The target is the anti-sigma B factor antagonist from Micromonospora.

Target sequence: MSLALTSDGSAKLVTVSGEIDMSNAHLLTELVECVCHPPVPVVAVDLSAVRIFSAHGVSALLQAQHFAARAGATFLLRDPAPCVTYLLATAGALTNFPLSRAQAVRSARDRRPLTW

Starting minibinder sequence: SEFPKVLRRLFKAQLEFQRWARRYSSEDKERLNSIDFRLGDAWDQMVLVVAEVVRRPDGRPTPETRSKFDKLRDEFLEIWDEAKRFRDEVERR

Structure prediction before any mutation:
């Protein structure tokens, strides 16, 4: 995974390329957290060059969005690669990111208790 | 159809563990990281099985593919039970 940061005025663009997995997903979240110190009105994450995405990648984006929201910044995804949109939709998280309408996954019939 | 629904439910469970882990300060970081890794890995492997099913001309799982998914789901659920025991042990302290 490669991460790049670009500033345009007060906006921040994080460009991600390669493979996002358990070993590196936290680096994306940490970078967004670092750049979300005021005044930052917009943080965008470009995911067009992501080749492999994972459960920890989905979790990292959700946590990054949370940090941006706490800082009063708008969090945007830019041009997510098909693997990213597929996993976001599969996890039921695509609608968290205002890029495109995700098709919600219907409720599961697994009867095992999942309560925490 | 049932596979996507299962994947969504299991991902939500993984998020609950991760939210707890962020609030929790633990001396046993190695066990926490092992649980977190294994939950995500099992989920990712189930996604790969679903991708195989989608590529089929009929879009339906074979008995072999269904068995592979069910084994991974059960593996995830075993790790989830371990996560709950770990949380209970820590919170009793």
């Amino acid at each position: 995974m490669s991460l790049a940061l670009t500033s345009d005025g007060s906006a921040k663009l994080v460009t991600v390329s390669g493979e996002i997995d358990m070993s590196n997903a936290h680096l994306l979240t940490e970078l967004v957290e670092c750049v979300c110190h005021p005044p930052v009105p917009v943080v965008a994450v470009d995911l067009s060059a992501v080749r492999i995405f994972s459960a920890h990648g989905v979790s990292a984006l959700l946590q990054a969005q949370h940090f941006a929201a706490r800082a009063g910044a708008t969090f945007l995804l830019r041009d997510p690669a098909p693997c990213v949109t597929y996993l976001l939709a599969t996890a039921g998280a695509l609608t968290n990111f205002p890029l495109s309408r995700a098709q919600a996954v219907r409720s599961a019939r697994d009867r095992r208790p999942l309560t925490w | 159809s049932e596979f996507p629904k299962v994947l969504r439910r299991l991902f939500k469970a993984q998020l609950e563990f991760q939210r707890w882990a962020r609030r929790y300060s633990s001396e046993d970081k190695e066990r926490l990281n092992s649980i977190d890794f294994r939950l995500g890995d099992a989920w990712d492997q189930m996604v790969l099985v679903v991708a195989e099913v989608v590529r089929r001309p009929d879009g339906r799982p074979t008995p072999e593919t269904r068995s592979k998914f069910d084994k991974l789901r059960d593996e995830f659920l075993e790790i989830w039970d371990e996560a709950k025991r770990f949380r209970d042990e820590v919170e009793r302290r």

All structures and effects on binding described here are computed predictions, not laboratory measurements.

## Mutant 1: F17Y

With F17Y, in the binder's first helix, the modelled interface is about as good as in the starting design, which remains the reference. F17 has no consistent partner. The tyrosine reaches target W116, while binder R9 and A13 meet target D110 and L114, but these added contacts bring no evident benefit.

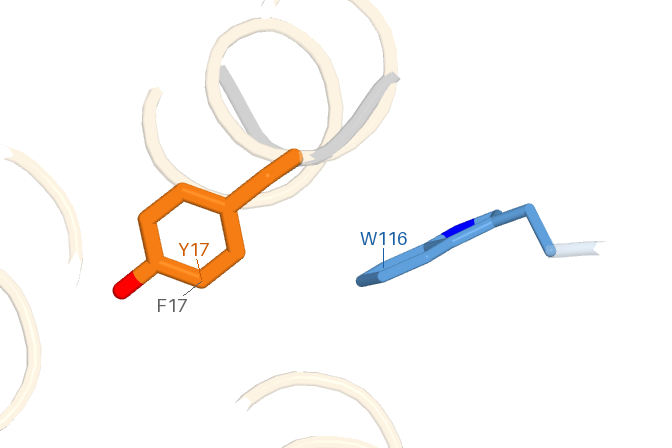
F17Y beside target W116, with the old side chain in gray, the new one in orange and the target in blue. Only one of the repeated predictions is pictured each time, with dashes for its possible hydrogen bonds; the text goes by what most predictions agree on, which may be fewer bonds.

## Mutant 2: F37V

F37V, in the second helix, makes the modelled interface deteriorate sharply. F37 rests against target M22, whereas the mutant cannot be placed reliably on the target. Valine is short and branches close to the backbone, which may suit this helical site poorly.

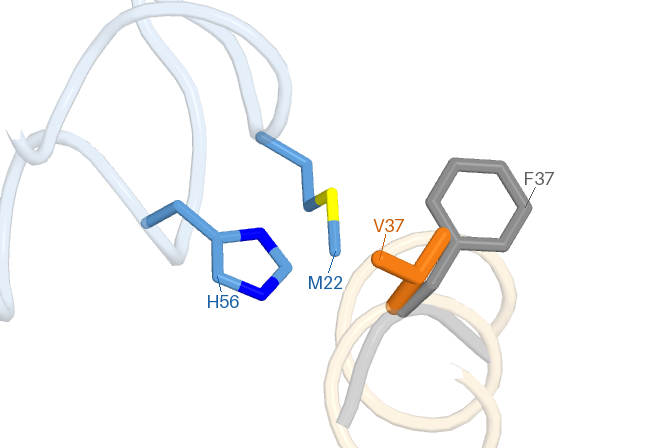
F37V laid onto the reference pose, with target M22 and H56.

## Mutant 3: D36A

The modelled interface deteriorates greatly with D36A. In the reference, this second-helix aspartate forms a backbone hydrogen bond with target H56; with alanine, the binding arrangement becomes uncertain. Losing the carboxylate probably removes a polar anchor.

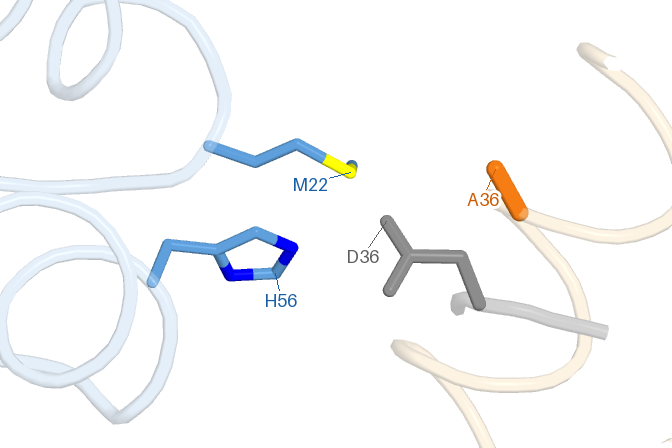
D36A near target M22 and H56.

## Mutant 4: V47M

V47M lengthens a second-helix side chain, and the modelled interface deteriorates severely. V47 lies against target Y86, and no dependable complex emerges with methionine. Both residues are hydrophobic, so limited room is a plausible cause.

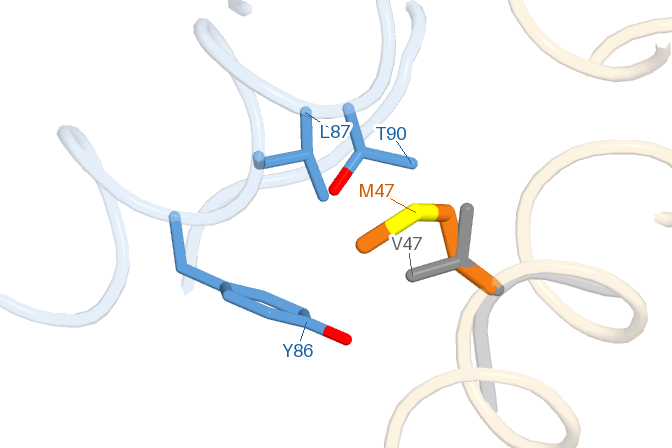
V47M with target Y86, L87 and T90.

## Mutant 5: R19M

With R19M, in the first helix, the modelled interface improves greatly, and this mutant becomes the reference. R19 has no lasting contact, and methionine only grazes target Q63. The gains lie elsewhere: binder F11 meets target L62, binder Q14 hydrogen-bonds to target S59, and binder R22 forms a salt bridge with target E33. Replacing a long, charged side chain may let the helix settle more favorably.

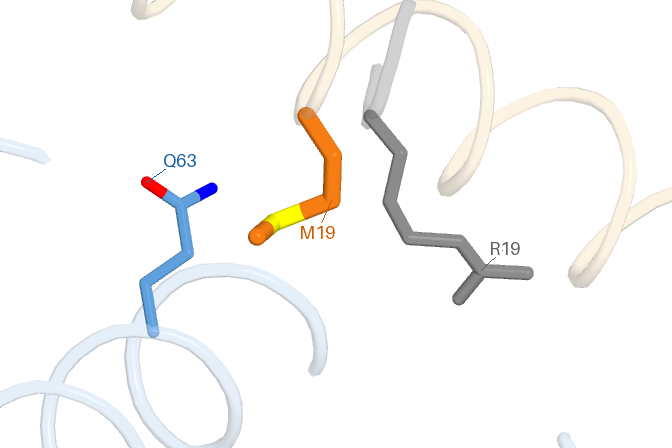
R19M next to target Q63.

## Mutant 6: L7Q

L7Q makes a first-helix position polar, and the modelled interface deteriorates. Both side chains touch target T90, so the contacts alone do not explain the loss. Leucine may cover the threonine's methyl group better than an amide does.

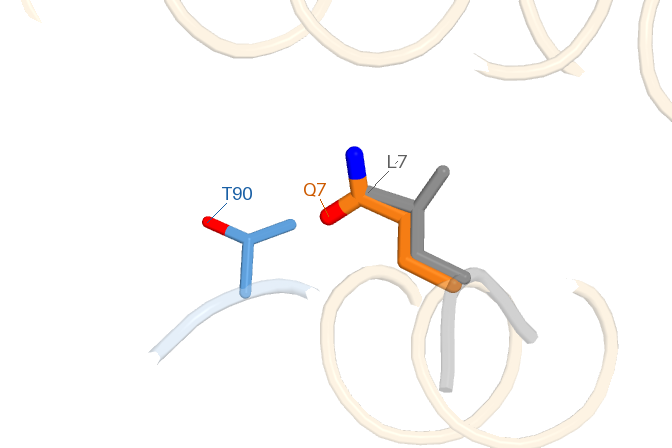
L7Q beside target T90.

## Mutant 7: S1N, E30A, F37N

When S1N, E30A and F37N are combined, the modelled interface deteriorates. Binder positions 1, at the chain's start, and 30, in the second helix, have no regular partner before or after. N37 keeps the contact with target M22, but binder Q14 loses its hydrogen bond to target S59. No single edit can be blamed.

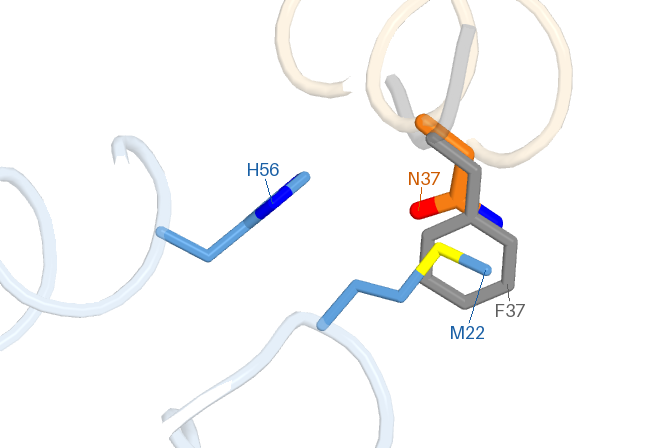
F37N with target M22 and H56.

## Mutant 8: R22T, F37N, G59Q

R22T, F37N and G59Q together cause a large deterioration of the modelled interface. On the first helix, R22 pairs with target E33, hydrogen-bonds to target Q63 and leans on target F67; threonine keeps none of this. Binder N37 still meets target M22, and binder loop position 59 stays unengaged. Hydrogen bonds from binder Q14 to target S59 and binder D36 to target H56 also vanish. Threonine's short reach may contribute, though the edit is not isolated.

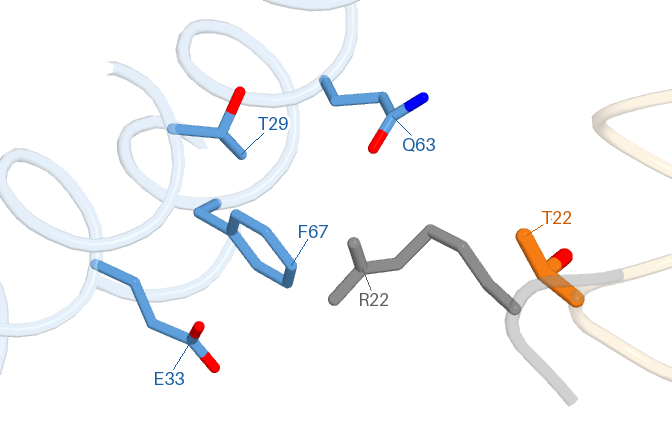
R22T among target T29, E33, Q63 and F67.

## Mutant 9: Q14L

Q14L, in the first helix, improves the modelled interface and is carried forward. The hydrogen bond to target S59 gives way to a light touch on target A55. Binder D36 gains packing against target H56, while binder R22 loses its salt bridge to target E33. Leucine favors helices and is easier to bury than glutamine, which may outweigh the lost polar interactions.

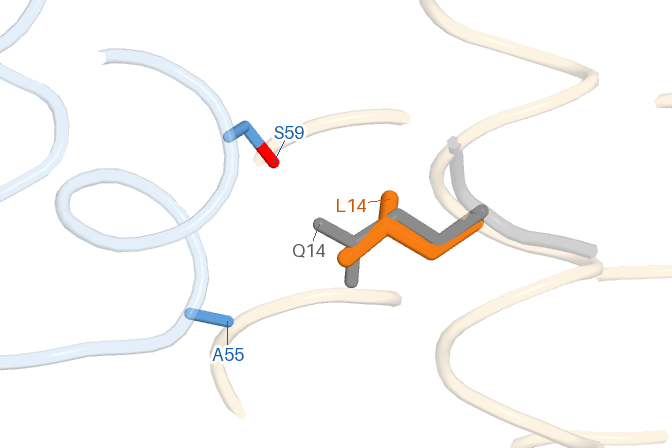
Q14L near target A55 and S59.

## Mutant 10: F37N

On its own, F37N leaves the modelled interface essentially unchanged, and the reference keeps F37. Asparagine maintains the contact with target M22, although packing is lost between binder D36 and target H56 and between binder V47 and target Y86. An aromatic ring thus appears dispensable here, suggesting that valine's problem is its shape.

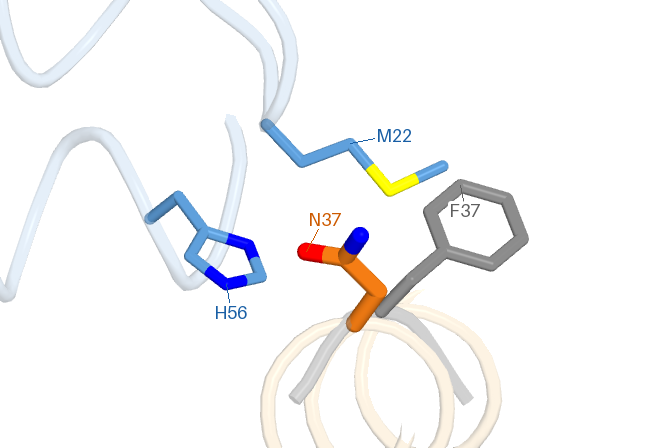
F37N beside target M22 and H56.

## Mutant 11: L15Y, W43I, R55E

The modelled interface improves with L15Y, W43I and R55E, and all three enter the reference. On the first helix, Y15 keeps leucine's contact with target L62 and adds target Q63. On the second, W43 spans target A55, L87, T90 and A91, whereas isoleucine retains only A55; binder position 55 has no stable partner either way.

Binder R8, F11 and L14 gain packing against target A91, L87 and A55, respectively, while binder D36 and V47 lose theirs against target H56 and Y86. A smaller residue 43 may let the first helix sit closer, but the credit belongs to the set.

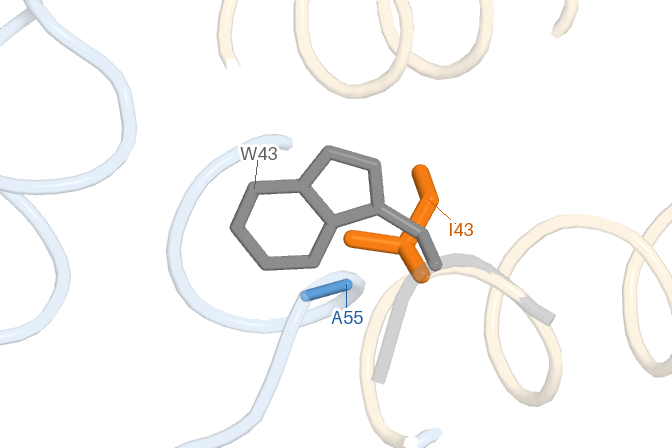
W43I by target A55, with the old binder laid onto the new pose.

## Mutant 12: F37N

Repeated on the new reference, F37N again makes little difference to the modelled interface and is not retained. Either side chain reaches target M22, which supports the view that this contact tolerates a polar residue.

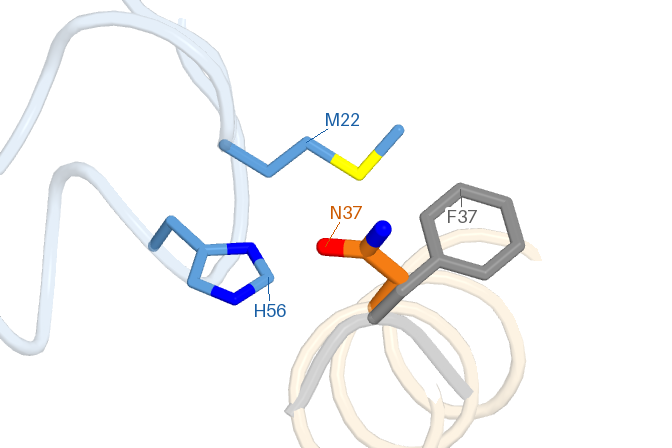
F37N alongside target M22 and H56.

## Mutant 13: I43F

I43F returns an aromatic ring to this second-helix site, and the modelled interface deteriorates. Phenylalanine keeps target A55 and adds A91, and binder F11, Y15 and R22 gain contacts with target L62, S59 and Q63, respectively. However, F11 leaves target L87, and binder L14 leaves target A55 and S59. The ring seems to disturb first-helix packing that matters more than the gains.

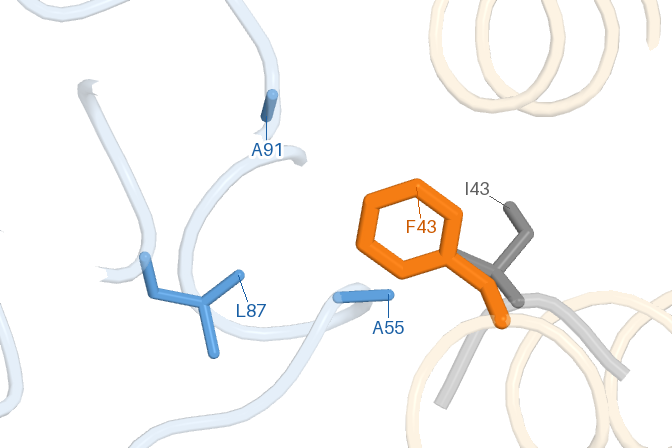
I43F with target A55, L87 and A91.

## Mutant 14: E2I, V50N, R73A

With E2I, V50N and R73A, one in each helix, the modelled interface deteriorates markedly. None of the original residues engages the target consistently, and of the replacements only N50 brushes it, at Y86. Yet the binder shifts position. The contacts do not reveal which edit is responsible.

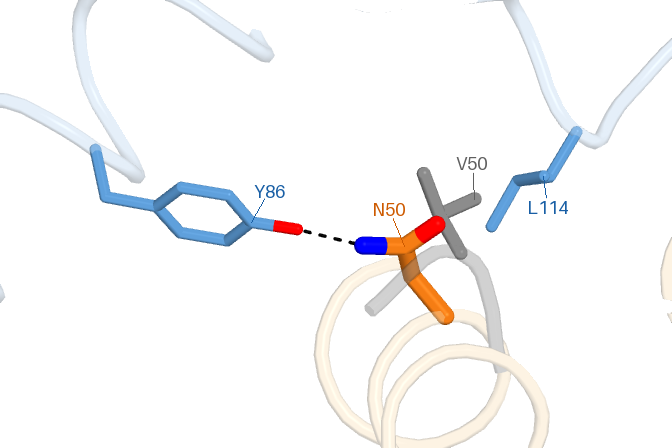
V50N near target Y86 and L114.

## Mutant 15: R22H

The modelled interface holds roughly steady under R22H, so arginine stays. In the current reference, binder R22 again forms a salt bridge with target E33 and lies against target F67. Histidine keeps only the latter contact. Covering F67, which threonine fails to do, may matter more than pairing charges.

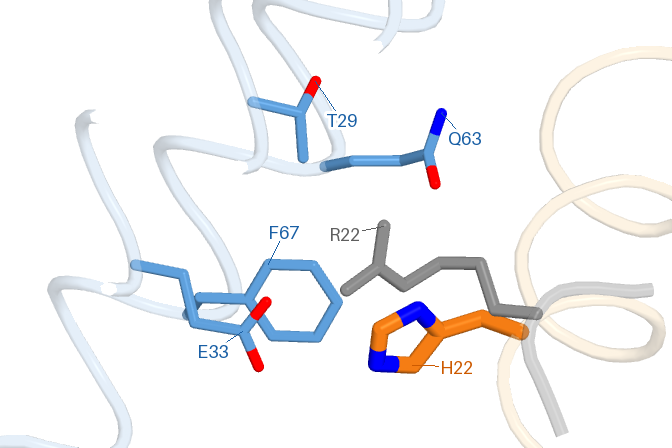
R22H among target T29, E33, Q63 and F67.

## Mutant 16: F11D

F11D puts an acid in the first helix, and the modelled interface deteriorates steeply. F11 nestles among target A55, V58, L87 and A91, while the mutant has no trustworthy placement. Aspartate probably leaves this hydrophobic patch unfilled, and its charge would be costly to bury.

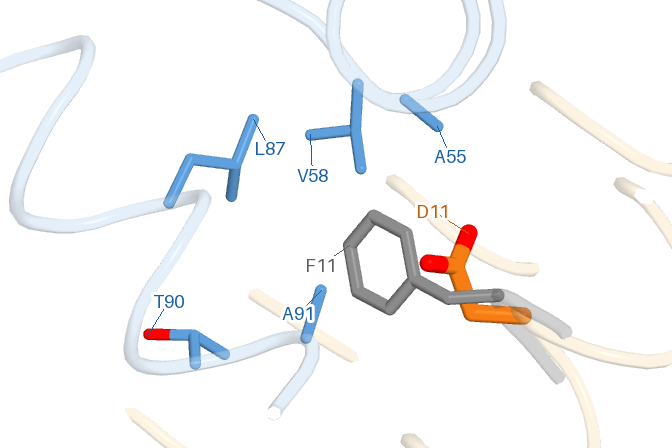
F11D laid onto the reference pose, with target A55, V58, L87, T90 and A91.

## Mutant 17: Y15N, M19Y, D44E

Combining Y15N, M19Y and D44E makes the modelled interface deteriorate heavily. In the reference, binder Y15 covers target L62 and Q63, and binder M19 lies along target Q63, H66 and F67. On the second helix, D44 touches target S54 and hydrogen-bonds to the backbone of target A55. The mutant yields no reliable complex, so the effects of shrinking one side chain and enlarging the others cannot be separated.

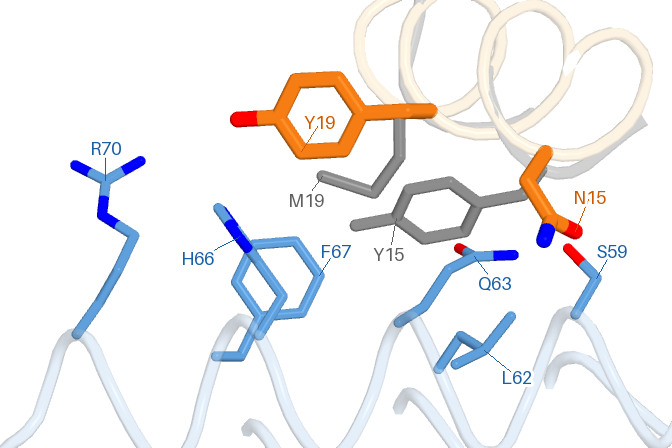
Y15N and M19Y laid onto the reference pose, with target S59, L62, Q63, H66, F67 and R70.

## Mutant 18: L10M

L10M, in the first helix, leaves the modelled interface much as it is and is not adopted. Neither side chain holds a target contact. Binder L14 newly meets target H56, without apparent benefit.

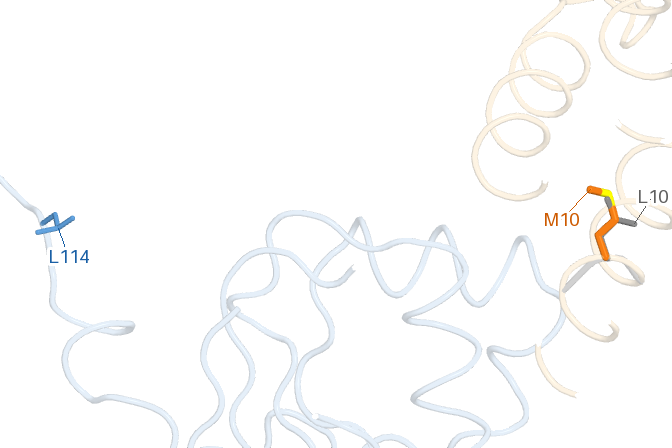
L10M with target L114.

## Mutant 19: E16Q, V47T, R73S

After E16Q, V47T and R73S, the modelled interface is about level with the reference, which stands. On the first helix, Q16 skims target L114 and W116, where glutamate has no regular contact. Binder position 47 trades packing against target L87 for faint contact with L87 and T90, and third-helix position 73 stays unengaged. Threonine closely matches valine in shape, which may explain why it seems tolerated where methionine is not.

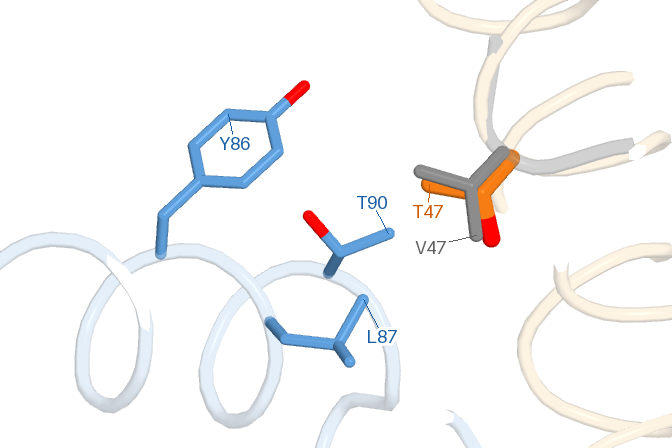
V47T beside target Y86, L87 and T90.

## What the predictions favor

The best design overall is mutant 11, which carries Q14L, L15Y, R19M, W43I and R55E. Its modelled interface is greatly improved over the start and is predicted with confidence.

Final sequence: SEFPKVLRRLFKALYEFQMWARRYSSEDKERLNSIDFRLGDAIDQMVLVVAEVVERPDGRPTPETRSKFDKLRDEFLEIWDEAKRFRDEVERR

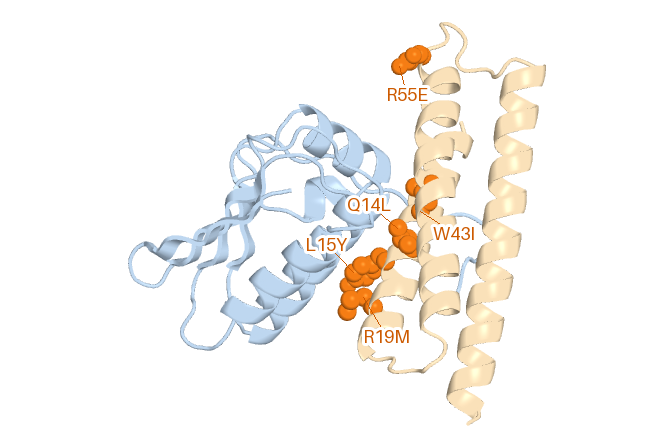
The final complex, with the target in pale blue, the binder in pale orange and side chains that differ from the start as orange spheres.

The predictions favor a largely hydrophobic face on the binder's first helix. F11 fills the target patch of A55, V58, L87 and A91, flanked by binder L7 against target T90 and binder L14 against target A55 and S59. Binder Y15 and M19 extend this face over target L62, Q63, H66 and F67, while binder Q18 hydrogen-bonds to target S59 and Q63. At binder position 22, either arginine or histidine reaches target F67.

On the second helix, the favored design keeps D36 for hydrogen bonding with target H56 and D44 for the backbone of target A55. Compact side chains appear to suit binder positions 43 and 47, and position 37 accepts phenylalanine or asparagine against target M22.

In the binder, the predictions argue against an acid at 11, glutamine at 7, arginine at 19, alanine at 36 and valine at 37. They also disfavor extra bulk, whether methionine at 47 or phenylalanine at 43, even though that ring touches more of the target.